# Editing an antibody Fv against a cyanobacterial antitoxin

The target was an antitoxin from Cyanophyceae, possibly just one domain of it.

Target sequence: MINLNRDIQSLSTFKRNTNEMITQMKETGNPIVLTVNGKAELVVQDAVSYQKLLDFIEKLETIIGIKKGLEDIAIGDTQTLNQFIEEMQHKKYKFLKV

Starting Fv: VH: QVQLVQSGSELKKPGASVKVSCKASGYTFTDFAIHWVRQAPGQGLEWMGWILPVNGAQTYADDFKGRFVFSLDTSVSTAYLQISSLKAEDTAVYYCARKSDDFNSFAYWGQGTLVTVSS VL: DIVMTQSPLSLPVTPGEPASISCKSSQSLLDYDGNNYDLAWYLQKPGQSPQLLIYWASNRASGVPDRFSGSGSGTDFTLKISRVEAEDVGVYYCKQDSRLSAFGQGTKLEIK

Structure prediction before any mutation:
């Protein structure tokens, strides 16, 4: 989670301490919000941590799609839902595969 | 002109603690990180990590995670290195350093603080 | 982590002769912009703190005599002293200036 005392910095401060602030982002996993004239203008994140965020979002979208698919089947009837659940258990449905 | 002035030498027994100071002058203390570098007798330079005065963020090289703690007192523009549970192998000169204004190389060094740990 | 390897570790030199010190990194030191190599050279004279000689592989720091020069690219870097003087005695370190800094082992330059 963003720490307002640590993770909000002026652009000038970031420029002076770029290597250190990149290390901070890599170690915490949090972005830094850059201010210009006291206004938040940019959010910066190291590339690896940002990719991890994108990967996590993709996994959540997959899980949501699986839940919606299961709900669509359940609308048909209770027997069809039970059969789908049993088949998913046997097939070890792969929503964590990504 | 940028100056980093360190506290004087220390003689300690194993198991004790020591706190080395690094007082900065000639620039705005919160503008740049303070790095720490160790040099054991007859050995090369070892980068220990840094602390950012602007927000207190800090990182340590792997060999220095544990008994080595960086701290600050921004009201007196001073960084500290504290070493707890001192061992004989902690005997070394400890330097503070700051990068140049425009590049990441250490342009400014303290004079070094000798910490001697002996029985 | 980037490992820095210096050679030679000991360098006896006759005054007035050239000296050359090699530093190799385990990874390229080219910065993000592709403009500079994050490699510095330091001299530690006997009894003194280290002093910066060269930054960005080839730029002399303020007050450093022009007999010192740095060169190299990628992972291979060299510090040269065109004519060694008695005041050049000490230990020379290369250092990579990336996120997790690391020094080379040091090269002790001595007058023979």
């Amino acid at each position: 989670m963003i720490n307002l005392n640590r993770d909000i910095q002026s652009l000038s401060t970031f420029k002076r301490n770029t290597n250190e602030m990149i290390t901070q982002m890599k170690e915490t996993g949090n972005p830094i919000v850059l201010t210009v004239n006291g206004k938040a203008e940019l959010v910066v994140q190291d590339a690896v941590s940002y990719q991890k965020l994108l990967d996590f979002i993709e996994k959540l979208e997959t899980i949501i799609g699986i839940k919606k698919g299961l709900e669509d089947i359940a609308i048909g009837d209770t027997q069809t839902l039970n059969q789908f659940i049993e088949e998913m258990q046997h097939k070890k449905y792969k929503f964590l595969k990504v | 002109q940028v100056q980093l002035v360190q506290s004087g030498s220390e003689l300690k027994k194993p198991g004790a603690s020591v706190k080395v100071s690094c007082k900065a002058s000639g620039y705005t203390f919160t503008d740049f990180a303070i790095h720490w570098v160790r040099q054991a007798p007859g050995q090369g330079l070892e980068w220990m990590g840094w602390i950012l005065p602007v927000n207190g963020a800090q990182t340590y090289a792997d060999d220095f995670k544990g008994r080595f703690v960086f701290s600050l007192d921004t009201s007196v523009s001073t960084a500290y290195l504290q070493i707890s549970s001192l061992k004989a192998e902690d005997t070394a000169v400890y330097y503070c350093a700051r990068k140049s204004d425009d590049f990441n190389s250490f342009a400014y060094w303290g004079q070094g603080t000798l910490v001697t740990v002996s029985s | 982590d980037i490992v820095m390897t210096q050679s030679p570790l000991s360098l006896p030199v006759t005054p007035g002769e050239p000296a050359s010190i090699s530093c190799k990194s385990s990874q390229s030191l080219l910065d993000y912009d592709g403009n500079n190599y994050d490699l510095a050279w330091y001299l530690q004279k006997p009894g003194q703190s280290p002093q910066l000689l060269i930054y960005w592989a080839s730029n002399r720091a303020s007050g450093v005599p022009d007999r010192f020069s740095g060169s190299g690219s990628g992972t291979d870097f060299t510090l040269k002293i065109s004519r060694v003087e008695a005041e050049d005695v000490g230990v020379y370190y290369c250092k990579q200036d990336s996120r997790l800094s690391a020094f080379g082992q040091g090269t002790k330059l001595e007058i023979k």

Structures and binding effects alike were evaluated by computer, not measured. Numbering runs sequentially along each chain; binder residues are marked VH or VL, and other residues belong to the target.

The site was mostly helical, running from Thr13 to Glu27, with Asn17 in a loop and Gln9 on a strand. At the start, VH CDR1 met Arg16, Asn17 and Glu20, VH CDR2 stretched from Arg6 to Glu27, and VL CDR3 lay against Asn19, Ile22, Thr23 and Lys26.

## Mutant 1

What VH V54T + VL Y37D did to predicted binding was strengthen it, making this the working design. VH Val54 had packed against Gln9 and Thr13. Threonine, similar in shape but carrying a hydroxyl, kept the Thr13 contact and hydrogen-bonded to Gln9, a plausible source of the gain. Nearby, VH Asn55 switched from Arg6 to Asp7. Neither residue at VL 37 made lasting contact.

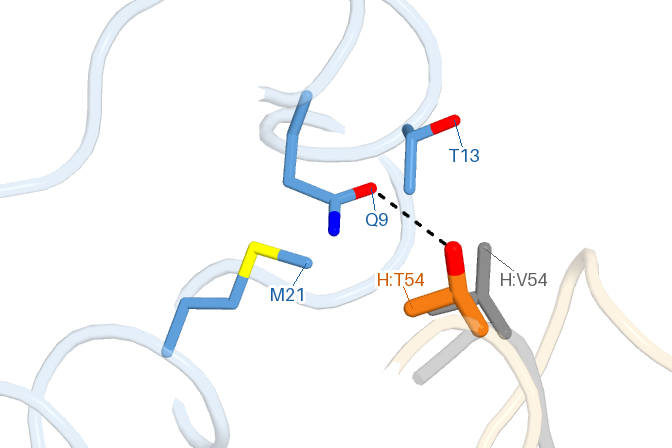
VH V54T beside Gln9, Thr13 and Met21, with the old side chain gray, the new one orange and target residues blue. Dashes in these pictures mark polar contacts in a single prediction; the text counts only contacts that most of the models share.

## Mutant 2

Introduced into this binder, VH Q58T + VL D33S + VL R99L was a predicted improvement, and all three edits were kept. VL Arg99 had held its positive charge near Lys26. Leucine probably relieved that repulsion, and it packed against Asn19, Ile22 and Lys26. VH 58 still only grazed Glu27, and VL 33 stayed off the target.

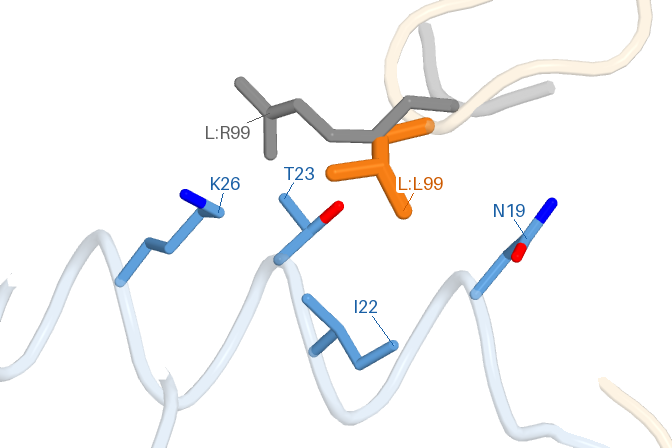
VL R99L with Asn19, Ile22, Thr23 and Lys26.

## Mutant 3

Per the model, VH N104S + VL L99F probably lowered affinity, so it was dropped. VH Ser104, in CDR3, turned a faint contact with Asn19 into a hydrogen bond. However, VL Phe99 lost leucine's contact with Lys26, and VH Asp31 lost its backbone hydrogen bond to Arg16.

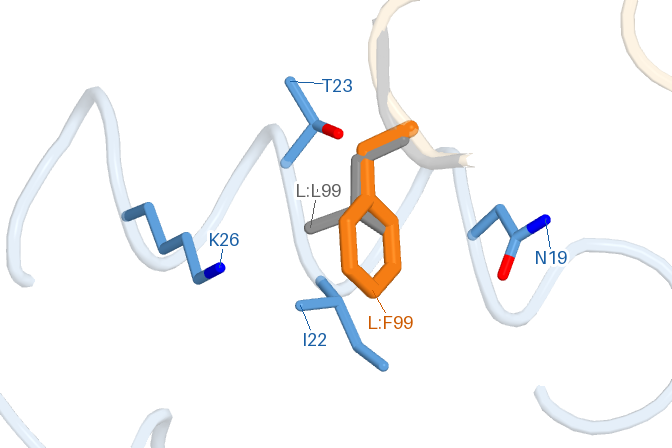
VL L99F with Asn19, Ile22, Thr23 and Lys26.

## Mutant 4

Computed binding for VL L99F + VL L100Y came out about level with the working design, which stayed in place. VL Phe99 again missed Lys26. Where VL Leu100 had brushed Thr23, tyrosine packed against it and hydrogen-bonded to Glu27, perhaps offsetting that loss.

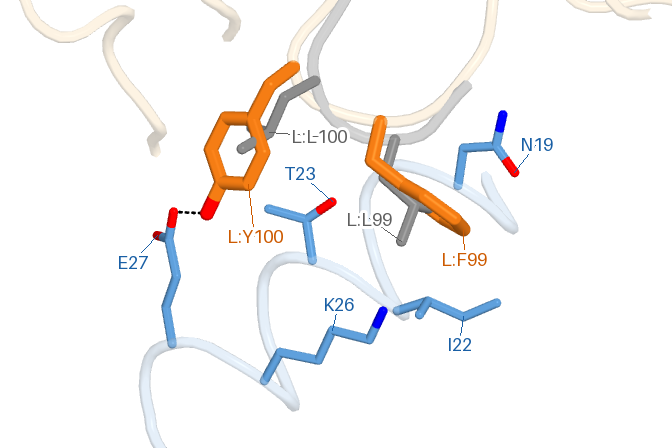
VL L99F + VL L100Y with Asn19, Ile22, Thr23, Lys26 and Glu27.

## Mutant 5

VH T59S + VL Y32S + VL S101P strengthened predicted binding and became the working design. VH Ser59 kept threonine's hydrogen bond to Glu27 but, one methyl smaller, stopped packing on Thr23. Neither VL position engaged the target before or after, so the contacts do not explain the gain.

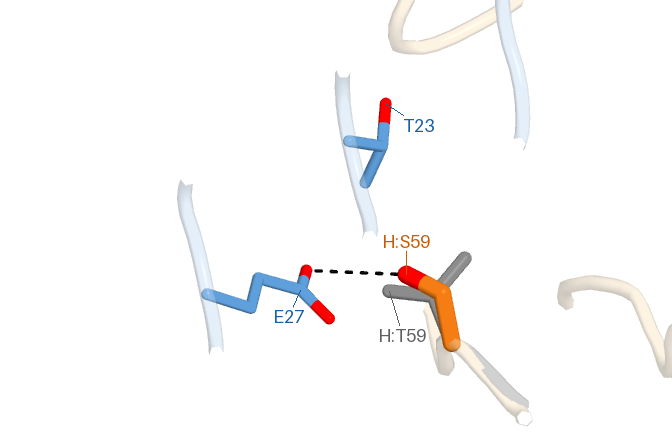
VH T59S with Thr23 and Glu27.

## Mutant 6

In this binder, VH F32N + VH S59Y + VL L99A was a roughly neutral change for modelled binding and was not kept. VH Asn32 lost phenylalanine's packing on Arg16, and VL Ala99 gave up leucine's contacts. VH Tyr59 traded the Glu27 hydrogen bond for packing on Thr23 and Glu27. Two backbone hydrogen bonds involving Arg16 vanished, but new salt bridges, VH Lys99 to Glu20 and VH Asp101 to Arg16, may have compensated.

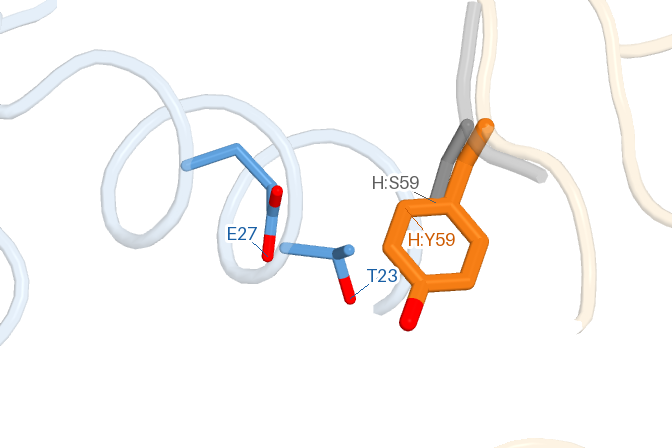
VH S59Y with Thr23 and Glu27.

## Mutant 7

According to the model, VH A33R + VH W50N + VH N104L probably cut affinity sharply, and it was discarded. No reliable complex emerged. VH Ala33 had sat against Asn17 and Glu20, where arginine may not fit, and asparagine removed the broad ring with which VH Trp50 covered Glu20 and Thr23. VH Asn104 had been marginal.

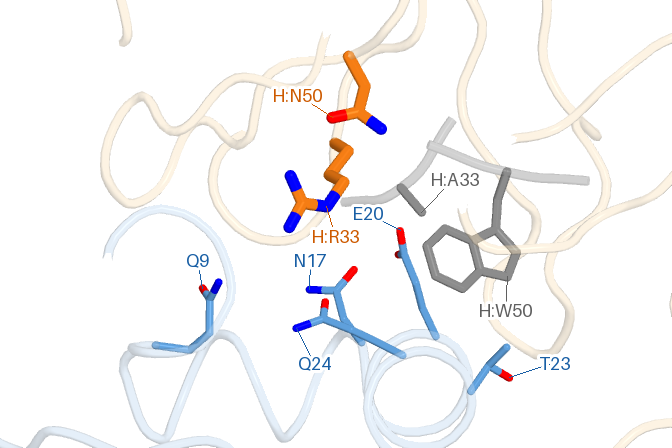
VH A33R + VH W50N with Gln9, Asn17, Glu20, Thr23 and Gln24.

## Mutant 8

The prediction for VH D31N + VH S59T + VH N104Y placed it below the working design. Neutral VH Asn31 hydrogen-bonded to Arg16 but could not keep aspartate's salt bridge, and VH Lys99 lost its bond to the Arg16 backbone. VH Thr59 regained Thr23, while VH Tyr104 hydrogen-bonded to Arg16, Thr18, Asn19 and Glu20. Those additions apparently did not cover the losses.

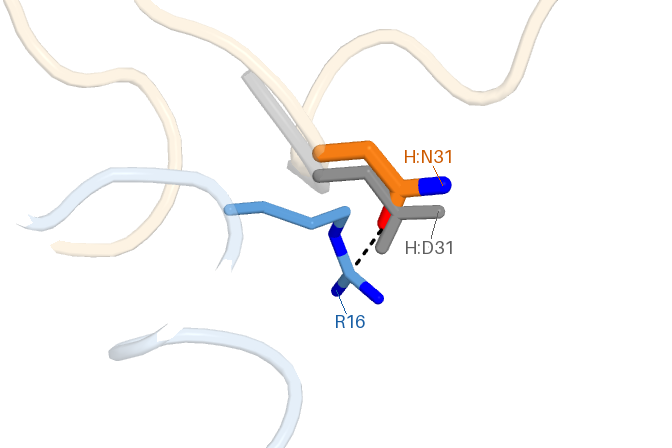
VH D31N with Arg16.

## Mutant 9

What VH N55D + VH K99Q + VH N104Y did to expected binding was weaken it greatly. The complex could not be modelled with confidence, and the edits were dropped. VH Asn55 had hydrogen-bonded to Asp7 and Gln24, and an aspartate there might repel Asp7. Replacing VH Lys99 also removed a partner of the Arg16 backbone.

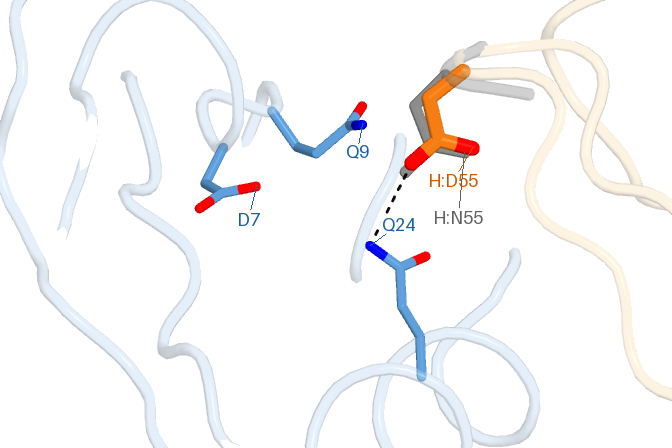
VH N55D with Asp7, Gln9 and Gln24.

## Mutant 10

Introduced together, VH L52T + VH K99R + VL S98T were a large predicted setback and were left behind. VH Leu52 had packed against Asn17, Glu20 and Met21; the shorter threonine reached only Glu20, the likeliest cause. VH Asp31 also lost its backbone bond to Arg16. VH Arg99 preserved lysine's hydrogen bond, and VL 98 still just skimmed Asn19.

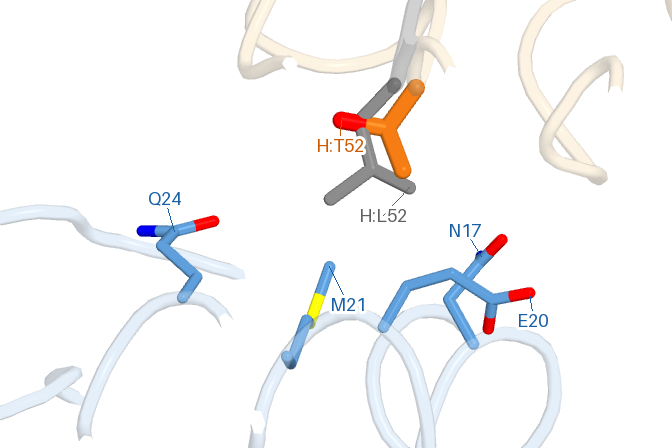
VH L52T with Asn17, Glu20, Met21 and Gln24.

## Mutant 11

Per the model, VH W50N + VH L52N + VH N55K probably lowered affinity steeply, so the working design stood. VH Asn50 lost Thr23, and VH Lys55 lost the hydrogen bonds to Asp7 and Gln24. VH Asn52 bonded to Gln24 and the Glu20 backbone but left Asn17 and Met21. New polar contacts, including a salt bridge from VH Lys99 to Glu20, seemed a poor substitute for hydrophobic packing.

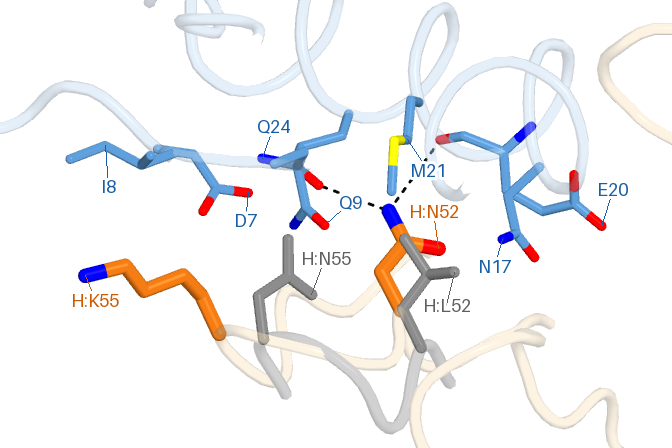
VH L52N + VH N55K with Asp7, Gln9, Asn17, Glu20, Met21 and Gln24.

## Mutant 12

Modelling of VH L52F + VH T54L + VL L99I placed it far below the working design. VH Phe52 kept Asn17 and Met21 but swapped Glu20 for Thr13, suggesting that shape matters here as well as hydrophobicity. VH Leu54, lacking a hydroxyl, lost the Gln9 hydrogen bond and most of its packing. VH Asn55 let go of Asp7, and VL Ile99 missed Lys26.

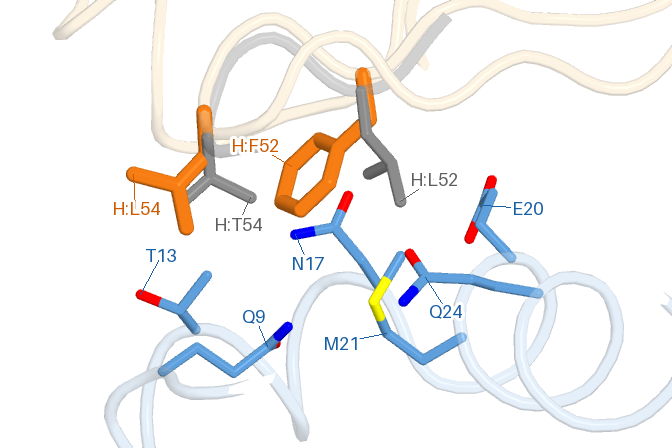
VH L52F + VH T54L with Gln9, Thr13, Asn17, Glu20, Met21 and Gln24.

## Mutant 13

VH D31E + VH A33S + VH W50Y weakened predicted binding and was set aside. The longer VH Glu31 kept the Arg16 salt bridge but lost the backbone hydrogen bond to that residue, and VH Asn55 stopped packing on Asp7. VH Ser33 and VH Tyr50 retained their predecessors' contacts and added hydrogen bonds to Glu20, so the contacts explain the decline only in part.

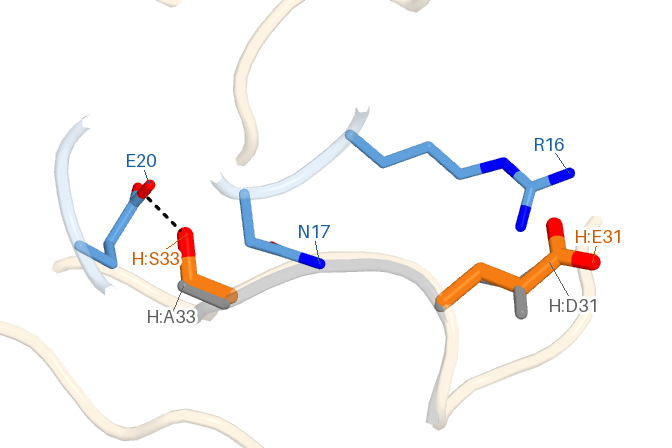
VH D31E + VH A33S with Arg16, Asn17 and Glu20.

## Mutant 14

Added to the working design, VH L52P + VH S59Y + VL L99R was a severe setback for computed binding and was rejected. With no trustworthy structure, the reasons are guesses. Proline may have distorted VH CDR2 while removing leucine's packing, and VL Arg99 may have clashed in charge with Lys26 again. VH Tyr59 had been tolerated in mutant 6.

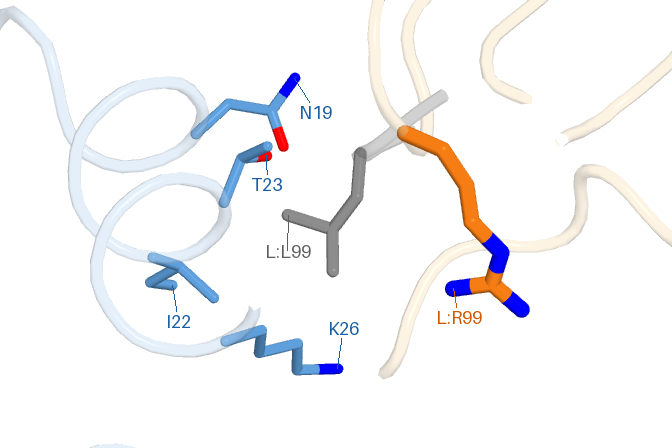
VL L99R with Asn19, Ile22, Thr23 and Lys26.

## Mutant 15

The model suggested that VH D31G + VH F32A + VH H35I probably reduced affinity, and it was not kept. VH Gly31 retained the backbone hydrogen bonds but lost the salt bridge and packing with Arg16, which VH Ala32 hardly reached. VH Ile35 could not replace histidine's hydrogen bond to Glu20. VH Lys99 moved from the Arg16 backbone to a salt bridge with Glu20.

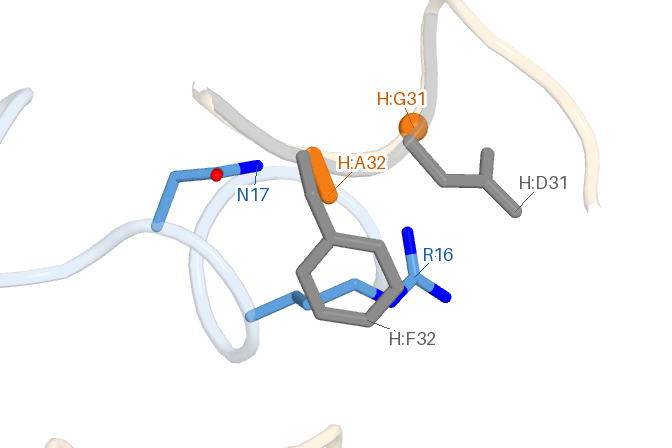
VH D31G + VH F32A with Arg16 and Asn17.

## Mutant 16

The calculation for VH F32L + VH A33R + VL D97E put it far below the working design, which was retained. As in mutant 7, a design carrying VH Arg33 gave no dependable complex, again hinting at crowding. The other edits, at residues that had packed on Arg16 and backbone-bonded to Asn19, may have contributed.

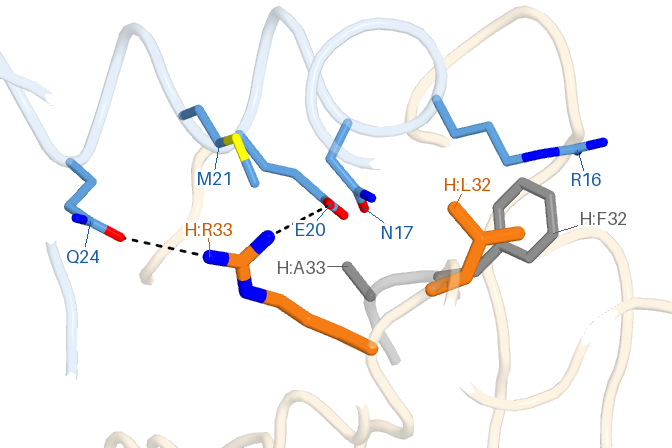
VH A33R + VH F32L with Arg16, Asn17, Glu20, Met21 and Gln24.

## The final design

The best design was mutant 5, carrying VH V54T + Q58T + T59S and VL Y32S + D33S + Y37D + R99L + S101P. Its predicted binding was far better than the starting Fv's, with moderate confidence in the modelled interface.

Final Fv: VH: QVQLVQSGSELKKPGASVKVSCKASGYTFTDFAIHWVRQAPGQGLEWMGWILPTNGATSYADDFKGRFVFSLDTSVSTAYLQISSLKAEDTAVYYCARKSDDFNSFAYWGQGTLVTVSS VL: DIVMTQSPLSLPVTPGEPASISCKSSQSLLDSSGNNDDLAWYLQKPGQSPQLLIYWASNRASGVPDRFSGSGSGTDFTLKISRVEAEDVGVYYCKQDSLLPAFGQGTKLEIK

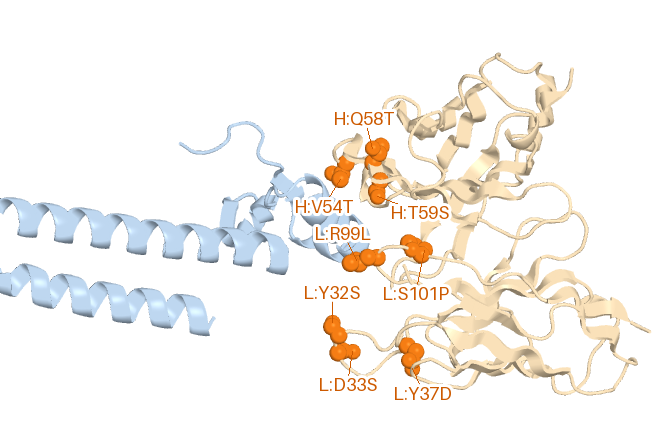
The final complex, with the target pale blue, the binder pale orange and side chains that differ from the start as orange spheres.

## What this target wants

Every mutant combined edits, so preferences at single positions are inferences. The predictions favor an aspartate at VH 31 facing Arg16, a small residue at VH 33, and VH His35 hydrogen-bonding to Glu20. Across the helix, they favor VH Trp50 on Glu20 and Thr23, and VH Leu52 on Asn17, Glu20 and Met21; every mutant replacing that leucine fared far worse.

At the edges, they favor compact polar side chains: VH Thr54 for Gln9, VH Asn55 for Asp7 and Gln24, and VH Ser59 for Glu27. VH Lys99 and VL Asp97 supply hydrogen bonds to Arg16 and Asn19. Leucine suits VL 99 beside Ile22 and Lys26, although phenylalanine and alanine each appeared in a mutant that broke even.

The predictions argue against arginine at VH 33 or VL 99, a charge at VH 55, and trading the central hydrophobic packing for extra hydrogen bonds.